User: How does this starting minibinder sit on its target, diphthamide biosynthesis protein 3 from Dikarya?

Target: MPVSYYDEIELEDMSYDEEKDLFHYPCPCGDRFEITRSQLKDAEDVARCPSCSLIIRVVFDPIDFEDDDEPPRNTVDTSSNSVVAAAA

Starting binder: SKLKKVVAMLLRKLAKKLPGDDAEEALRLAKEFLERGDEETYRRVKRLAEKVKDKKVAEKVAEQAEQYWRKVEAAR

Backbone model:
């Protein structure tokens, strides 16, 4: 095992920051390990601390991010039915 | 909102820690919350999270659902 992770944690143990679009987890140095949703979508599983050289492996199911491969279809309340021009 | 996706993911993980009937409810709730995200589904998420008491996943479910609901309330 050439890579030395400080810990292995599951993604559900991390906290999500919607403004930065990333997950974070407390680092023993006082900062936080961070991994972005974009990194997870690219199948990256290493969260890094910006203040120290520690890394953790993030265990997650890639299926949780398959929805993100779909184009953002604004869904919801969009009337998908074309109006029939029957004049209403 | 991406918070709804995170809550739904956490509910699916929580379902693995529940007995069968509750696990089915958690999975159903994950889909309903992702689709609707309304007050009824939010309250069901909170109740389900309190029921389990597995601190790790249940705390994350409640935390993320509350962040989502605060944003909904602020937008009203």
């Amino acid at each position: 095992m050439p890579v030395s992770y400080y810990d292995e944690i599951e993604l559900e143990d991390m906290s999500y920051d919607e403004e930065k679009d990333l997950f974070h987890y407390p680092c023993p140095c006082g900062d936080r390990f961070e991994i972005t949703r974009s990194q997870l979508k690219d199948a990256e599983d290493v969260a890094r601390c910006p203040s120290c050289s520690l890394i953790i492996r993030v265990v997650f199911d890639p299926i949780d991010f398959e929805d993100d491969d779909e184009p953002p279809r604004n869904t919801v309340d969009t009337s998908s039915n074309s109006v029939v021009a029957a004049a209403a | 909102s991406k918070l709804k996706k995170v809550v739904a993911m956490l509910l699916r993980k929580l379902a693995k820690k529940l007995p069968g009937d509750d696990a089915e409810e958690a999975l159903r709730l994950a889909k309903e919350f992702l689709e609707r995200g309304d007050e009824e589904t939010y309250r069901r998420v909170k109740r389900l999270a309190e029921k389990v008491k597995d601190k790790k996943v249940a705390e994350k479910v409640a935390e993320q659902a509350e962040q989502y609901w605060r944003k909904v309330e602020a937008a009203r």

Expert: The structures and binding changes here all come from a prediction model, not from measurement. The binder's first helix lies across the target's Leu11, Tyr16 and Phe23, with basic side chains reaching the target's Asp61 and Asp64. Its fourth helix forms salt bridges to the target's Asp13 and Glu18.

User: The first mutant has K2N and K13R. Binder Lys2 touches target Tyr16, Asp21 and Arg37, and binder Lys13 touches target Glu12 and pairs with Asp61. Is binding gained or reduced?

Expert: Gained, by prediction, so this becomes the running best. Asn2 hydrogen-bonds to target Asp21 and Arg37, while Arg13 forms salt bridges to target Glu10, Glu12 and Asp64. Relieving the repulsion from Arg37 may help, as may arginine's ability to span several acids.

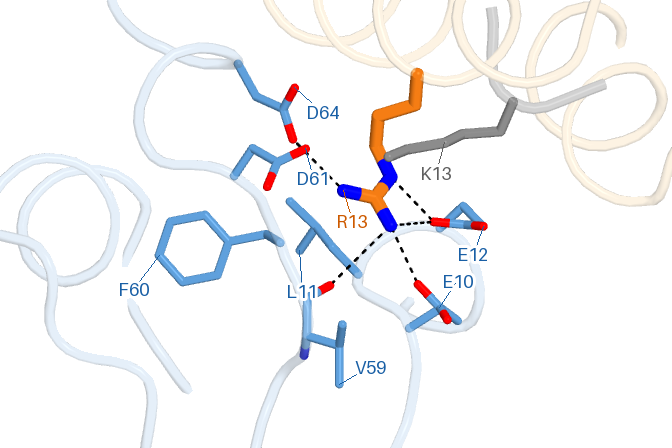
K13R near target Glu10, Glu12 and Asp64, with the old side chain gray, the new one orange and target residues blue. In every panel, a dashed line is a polar contact in that particular model; the text goes by what most predictions agree on, which may be fewer bonds.

User: Binder Val57 rests on target Glu12, and binder Lys60 hydrogen-bonds to that residue's backbone and touches Asp13. Gain, loss or no change from V57L with K60F?

Expert: A predicted loss, so neither is kept. Leu57 still meets target Glu12 and Phe60 reaches target Phe23, but binder Met9 loses its contact with Phe23. The two bulkier residues may disturb the first helix's seating.

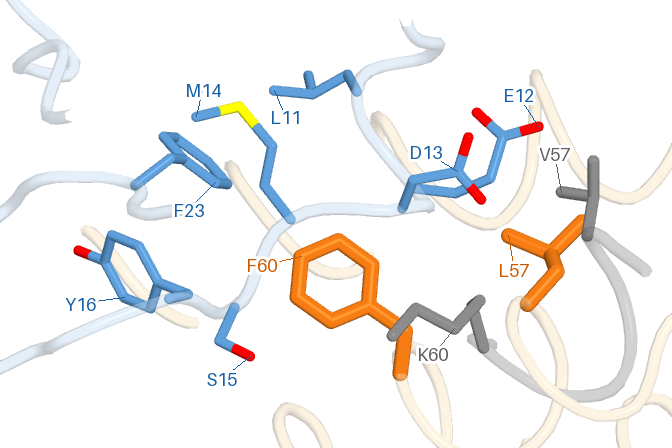
K60F and V57L with target Glu12, Asp13 and Phe23.

User: Binder Lys31, in the second helix, grazes target Asp67. What does K31Y do to affinity when paired with K60F, which again removes the hydrogen bond to target Glu12?

Expert: It lowers predicted affinity sharply, and the pair is dropped. The model finds no reliable placement for the binder, so there are no contacts to explain why.

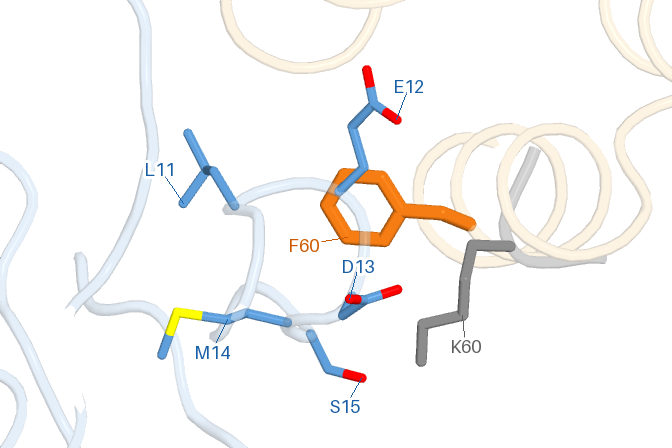
K60F with target Glu12, Asp13 and Met14.

User: Now K31Y comes with Q64M. Binder Lys31 only brushes target Asp67, as binder Gln64 does target Tyr16. Is this mutant a weaker or stronger partner?

Expert: Stronger, the model suggests, and it becomes the running best. Tyr31 lies against target Asp67 and Met64 against target Tyr16, though binder Arg13 lets go of target Asp64. Two marginal polar contacts become closer packing, which plausibly helps, but the credit cannot be divided.

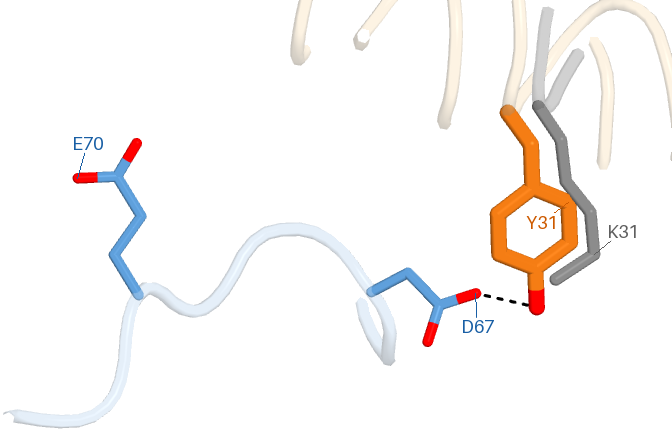
K31Y with target Asp67 and Glu70.

User: Binder Asn2 hydrogen-bonds to target Asp21 and Arg37. Binder Arg13 pairs with target Glu10 and Glu12 and bonds to the Val59 backbone. Is binding gained or reduced with N2K and R13K?

Expert: Greatly reduced, in the prediction, so Asn2 and Arg13 stay. No dependable complex emerges. Restoring the lysines probably brings back the repulsion from target Arg37 and gives up arginine's multiple bonds.

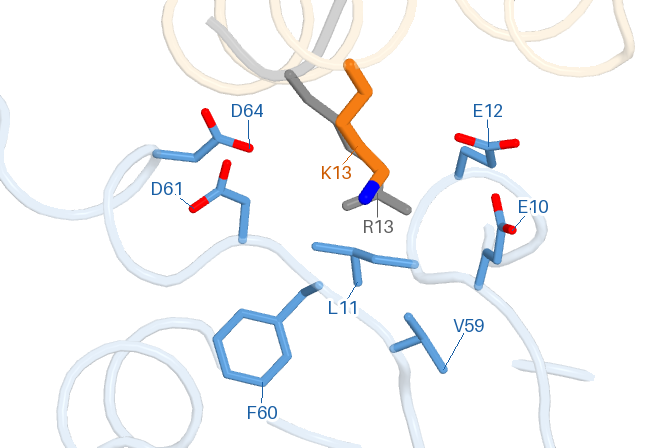
R13K with target Glu10, Glu12 and Val59.

User: Binder Lys5 sits near the positive charge of target Arg37. Gain, loss or no change from K5D?

Expert: A computed gain, and K5D joins the running best. Asp5 makes only glancing contact with Arg37, while binder Asn2 now packs against that arginine. The benefit likely comes from removing repulsion, since no salt bridge appears.

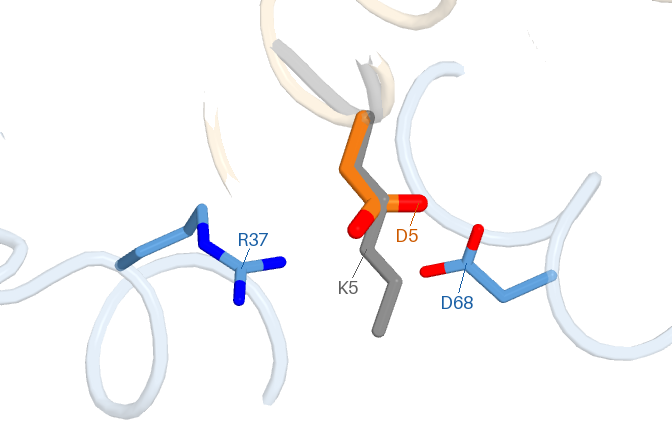
K5D near target Arg37 and Asp68, with the old binder laid onto the new pose.

User: Binder Met9 nestles against target Leu11, Asp64 and Phe65, and binder Lys71 pairs with target Glu18. What do M9W and K71R do to affinity?

Expert: They lower it steeply in the model and are discarded. The binder has no convincing position. Arginine preserves the charge, so tryptophan's rigid bulk is the likelier cause, though neither edit is isolated.

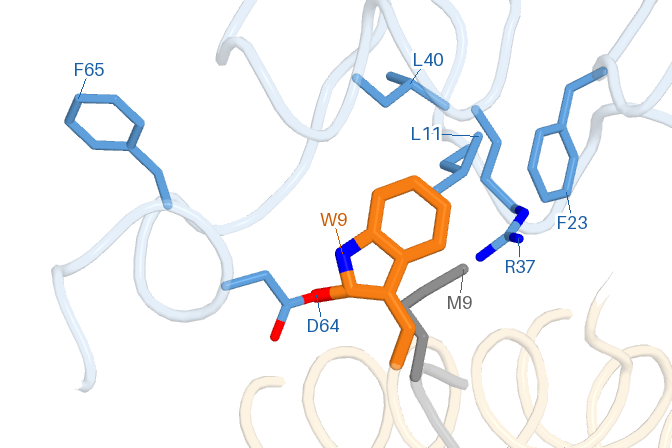
M9W with target Leu11, Phe23, Asp64 and Phe65.

User: Binder Ser1 skims target Glu18, and binder Leu3 lies on target Tyr16 and Glu18. Is the mutant with S1N and L3E a weaker or stronger partner?

Expert: Much weaker, by prediction, and the running best stands. The model cannot settle on a complex. Glu3 would replace a hydrophobic contact and put a negative charge beside target Glu18, which could account for it.

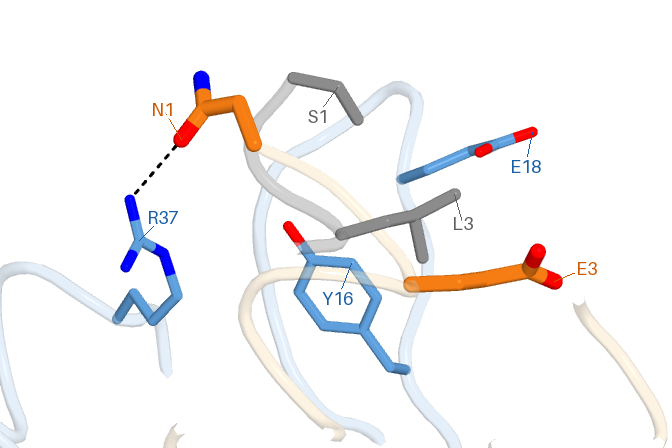
L3E and S1N with target Tyr16, Glu18 and Arg37.

User: Binder Leu3 covers target Tyr16 and Glu18, while binder Arg13 holds target Glu10, Glu12 and Val59. Is binding gained or reduced with L3I and R13A?

Expert: Predicted binding is heavily reduced, so both are rejected. Ile3 keeps target Glu18 but loses Tyr16, and Ala13 just grazes target Asp64. Alanine cannot make arginine's polar bonds, and isoleucine's earlier branch may fit poorly against the tyrosine.

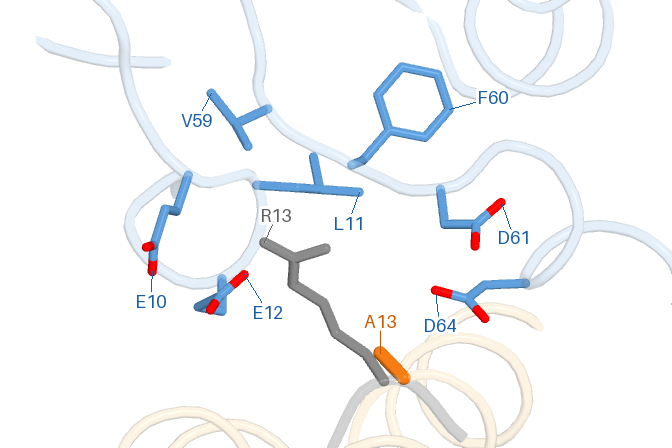
R13A with target Glu10, Glu12, Val59 and Asp64.

User: Binder Met9 contacts target Leu11, Asp64 and Phe65, whereas binder Leu27 has no consistent target contact. Gain, loss or no change from M9Y with L27E?

Expert: A large modelled loss, and neither carries forward. Tyr9 keeps those contacts and adds a hydrogen bond to the backbone of target Asp61. However, binder Arg13 loses target Glu10 and Val59, and binder Asn2 loses its bond to target Asp21. The ring may displace neighboring contacts, or Glu27, still away from the target, may unsettle the binder's fold.

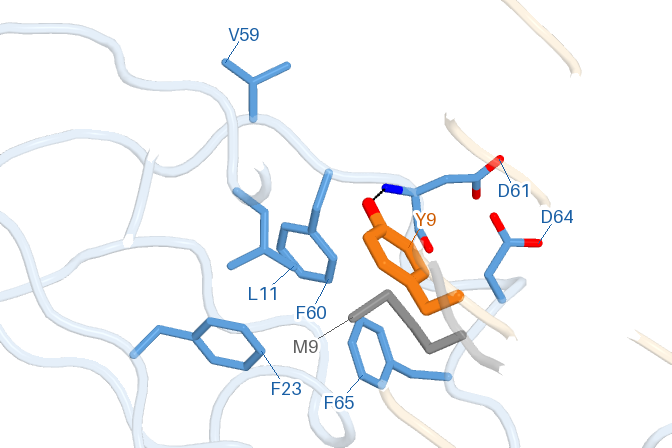
M9Y with target Leu11, Asp61, Asp64 and Phe65.

User: Binder Lys71 lies against target Glu18 and forms a salt bridge with it. What does K71P alone do to affinity?

Expert: It lowers expected affinity greatly, so lysine stays. Pro71 makes no lasting target contact, and binder Arg13 shifts from target Glu10 and Val59 toward Asp64. Proline removes the charge and tends to break helices, and either could be responsible.

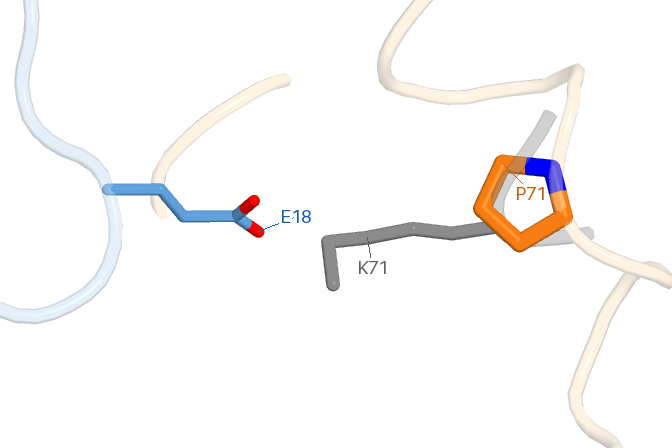
K71P with target Glu18.

User: Binder Asn2 bonds to target Asp21 and Arg37, next to binder Leu3 on target Tyr16 and Glu18. Do N2D and L3F make a weaker or stronger partner?

Expert: Far weaker, the prediction says, and they are set aside. No trustworthy arrangement appears. Aspartate lacks the amide that can donate a hydrogen bond to Asp21 and would probably repel it. The phenylalanine's share is unclear.

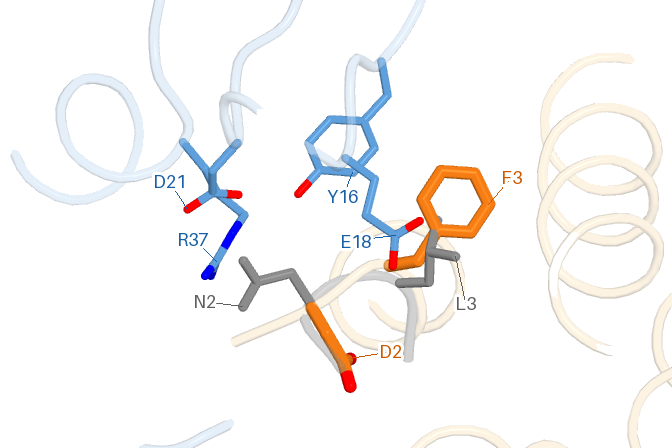
N2D and L3F with target Tyr16, Glu18, Asp21 and Arg37.

User: Binder Lys16 pairs with target Asp61 and Asp64, and binder Val57 touches target Glu12. Is binding gained or reduced with K16V and V57T?

Expert: Strongly reduced, as computed, leaving the running best unchanged. The binder's placement becomes uncertain. Valine cannot replace lysine's salt bridges, which seems a bigger disruption than the similarly sized threonine.

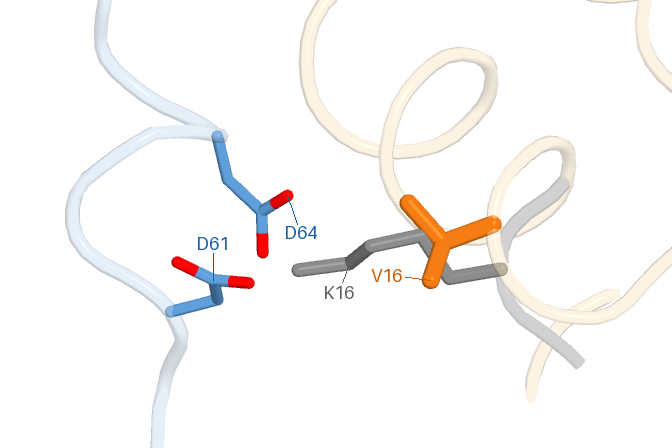
K16V with target Asp61 and Asp64.

User: Binder Asn2 links target Asp21 and Arg37, and binder Arg13 links target Glu10, Glu12 and Val59. Gain, loss or no change from N2Q with R13N?

Expert: A severe predicted loss, and neither is retained. There is no credible complex to inspect. Asn13 is presumably too short and lacks the charge for those acids, while Gln2 may be too long for its partners.

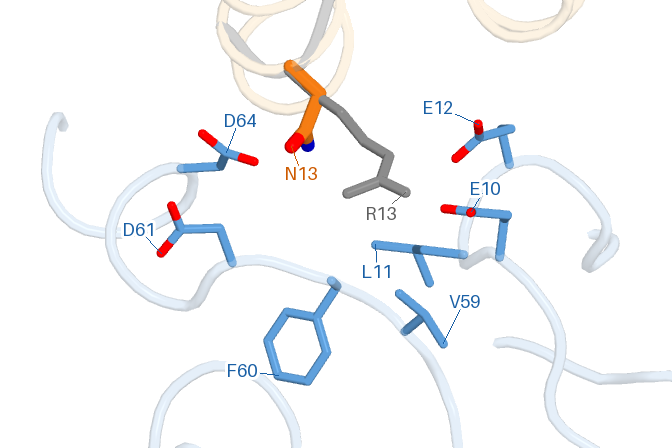
R13N with target Glu10, Glu12 and Val59, the variant laid onto the earlier design's pose.

User: Binder Leu48, in the third helix, has no regular target contact. Binder Lys60 now touches target Glu12 and bonds to the Met14 backbone. What do L48F and K60F do to affinity?

Expert: They raise predicted affinity, and both enter the running best. Phe60 spreads across target Glu12, Met14, Ser15, Tyr16 and Phe23, and binder Met9 also reaches Phe23. Phe48 stays off the interface. Since both earlier mutants with K60F fared worse, the ring's value seems to depend on its surroundings, perhaps Met64 one turn away or Phe48 within the binder.

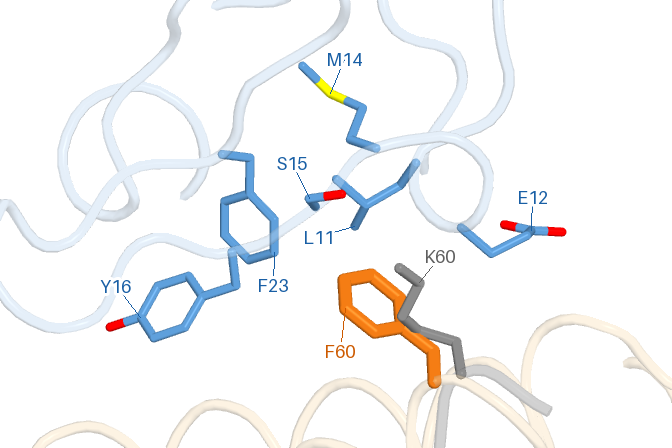
K60F with target Glu12, Met14, Ser15, Tyr16 and Phe23.

User: Binder Tyr31 now rests on target Glu70, Pro71 and Pro72, and binder Asn2 still bonds to target Asp21 and Arg37. Is the mutant with N2K and Y31E a weaker or stronger partner?

Expert: Much weaker, the model indicates, so it is dropped. No binding position is well supported. Lys2 would again face target Arg37, and Glu31 would trade a ring suited to prolines for a negative charge beside an acidic loop.

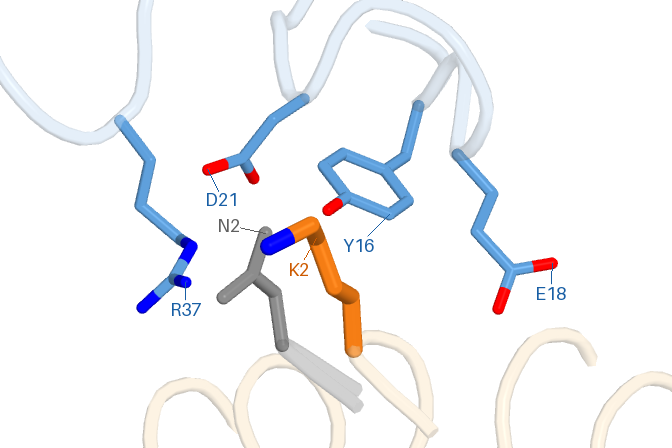
N2K with target Asp21 and Arg37.

User: Binder Leu3 sits on target Tyr16 and Glu18, and binder Arg13 engages target Glu10, Glu12 and Val59. Is binding gained or reduced with L3F and R13K?

Expert: Reduced, by prediction, and the running best holds. Phe3 keeps both contacts, but Lys13 retains only the salt bridge to target Glu12, and binder Asn2 loses its bond to target Asp21. Lysine's smaller network may explain the decline. Both edits fared worse alongside changes to Asn2, hinting that it matters, though the backgrounds differ.

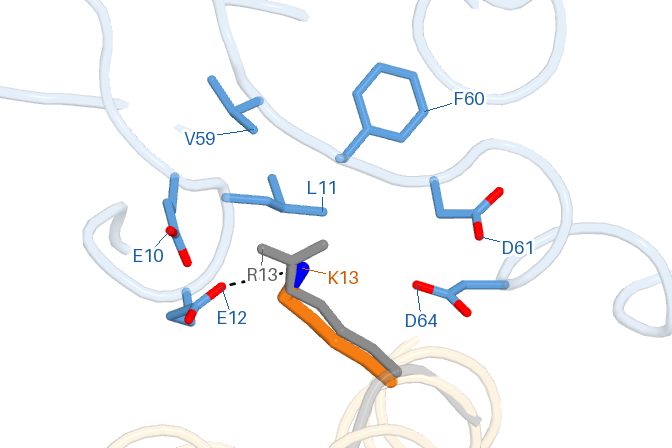
R13K with target Glu10, Glu12, Val59 and Asp64.

User: Which design is best overall?

Expert: The one carrying K2N, K5D, K13R, K31Y, L48F, K60F and Q64M. It is predicted to bind far better than the start, with a confidently modelled interface.

Final binder: SNLKDVVAMLLRRLAKKLPGDDAEEALRLAYEFLERGDEETYRRVKRFAEKVKDKKVAEFVAEMAEQYWRKVEAAR

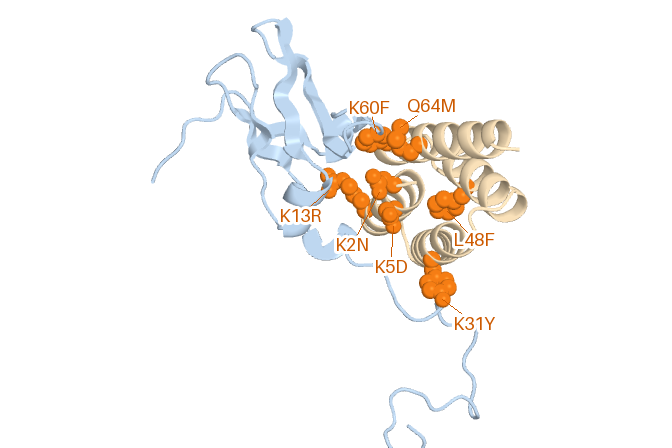
The whole final complex, with the target pale blue, the binder pale orange and side chains that differ from the start as orange spheres.

User: What does this target want from a binder?

Expert: The predictions favor a hydrophobic center bordered by positive charges. Binder Leu3, Val6, Met9 and Met64 cover the patch formed by target Leu11, Tyr16, Phe23 and Phe65, joined by Phe60 when the surrounding residues suit it. Binder Tyr31 offers a ring to the target's Pro71 and Pro72.

Around that center, long basic side chains meet the target's acids: binder Arg13 for Glu10 and Glu12, binder Lys16 for Asp61 and Asp64, and binder Lys71 for Glu18. The area by target Arg37 is the exception, favoring a short neutral amide at binder position 2 and aspartate over lysine at 5.

The predictions argue against lysine near target Arg37, acids at binder positions 2, 3 or 31, large rings at 9, short or neutral residues at 13 and 16, and proline at 71. Most of these warnings rest on paired edits, so they are less certain than the single-edit results at 5 and 71.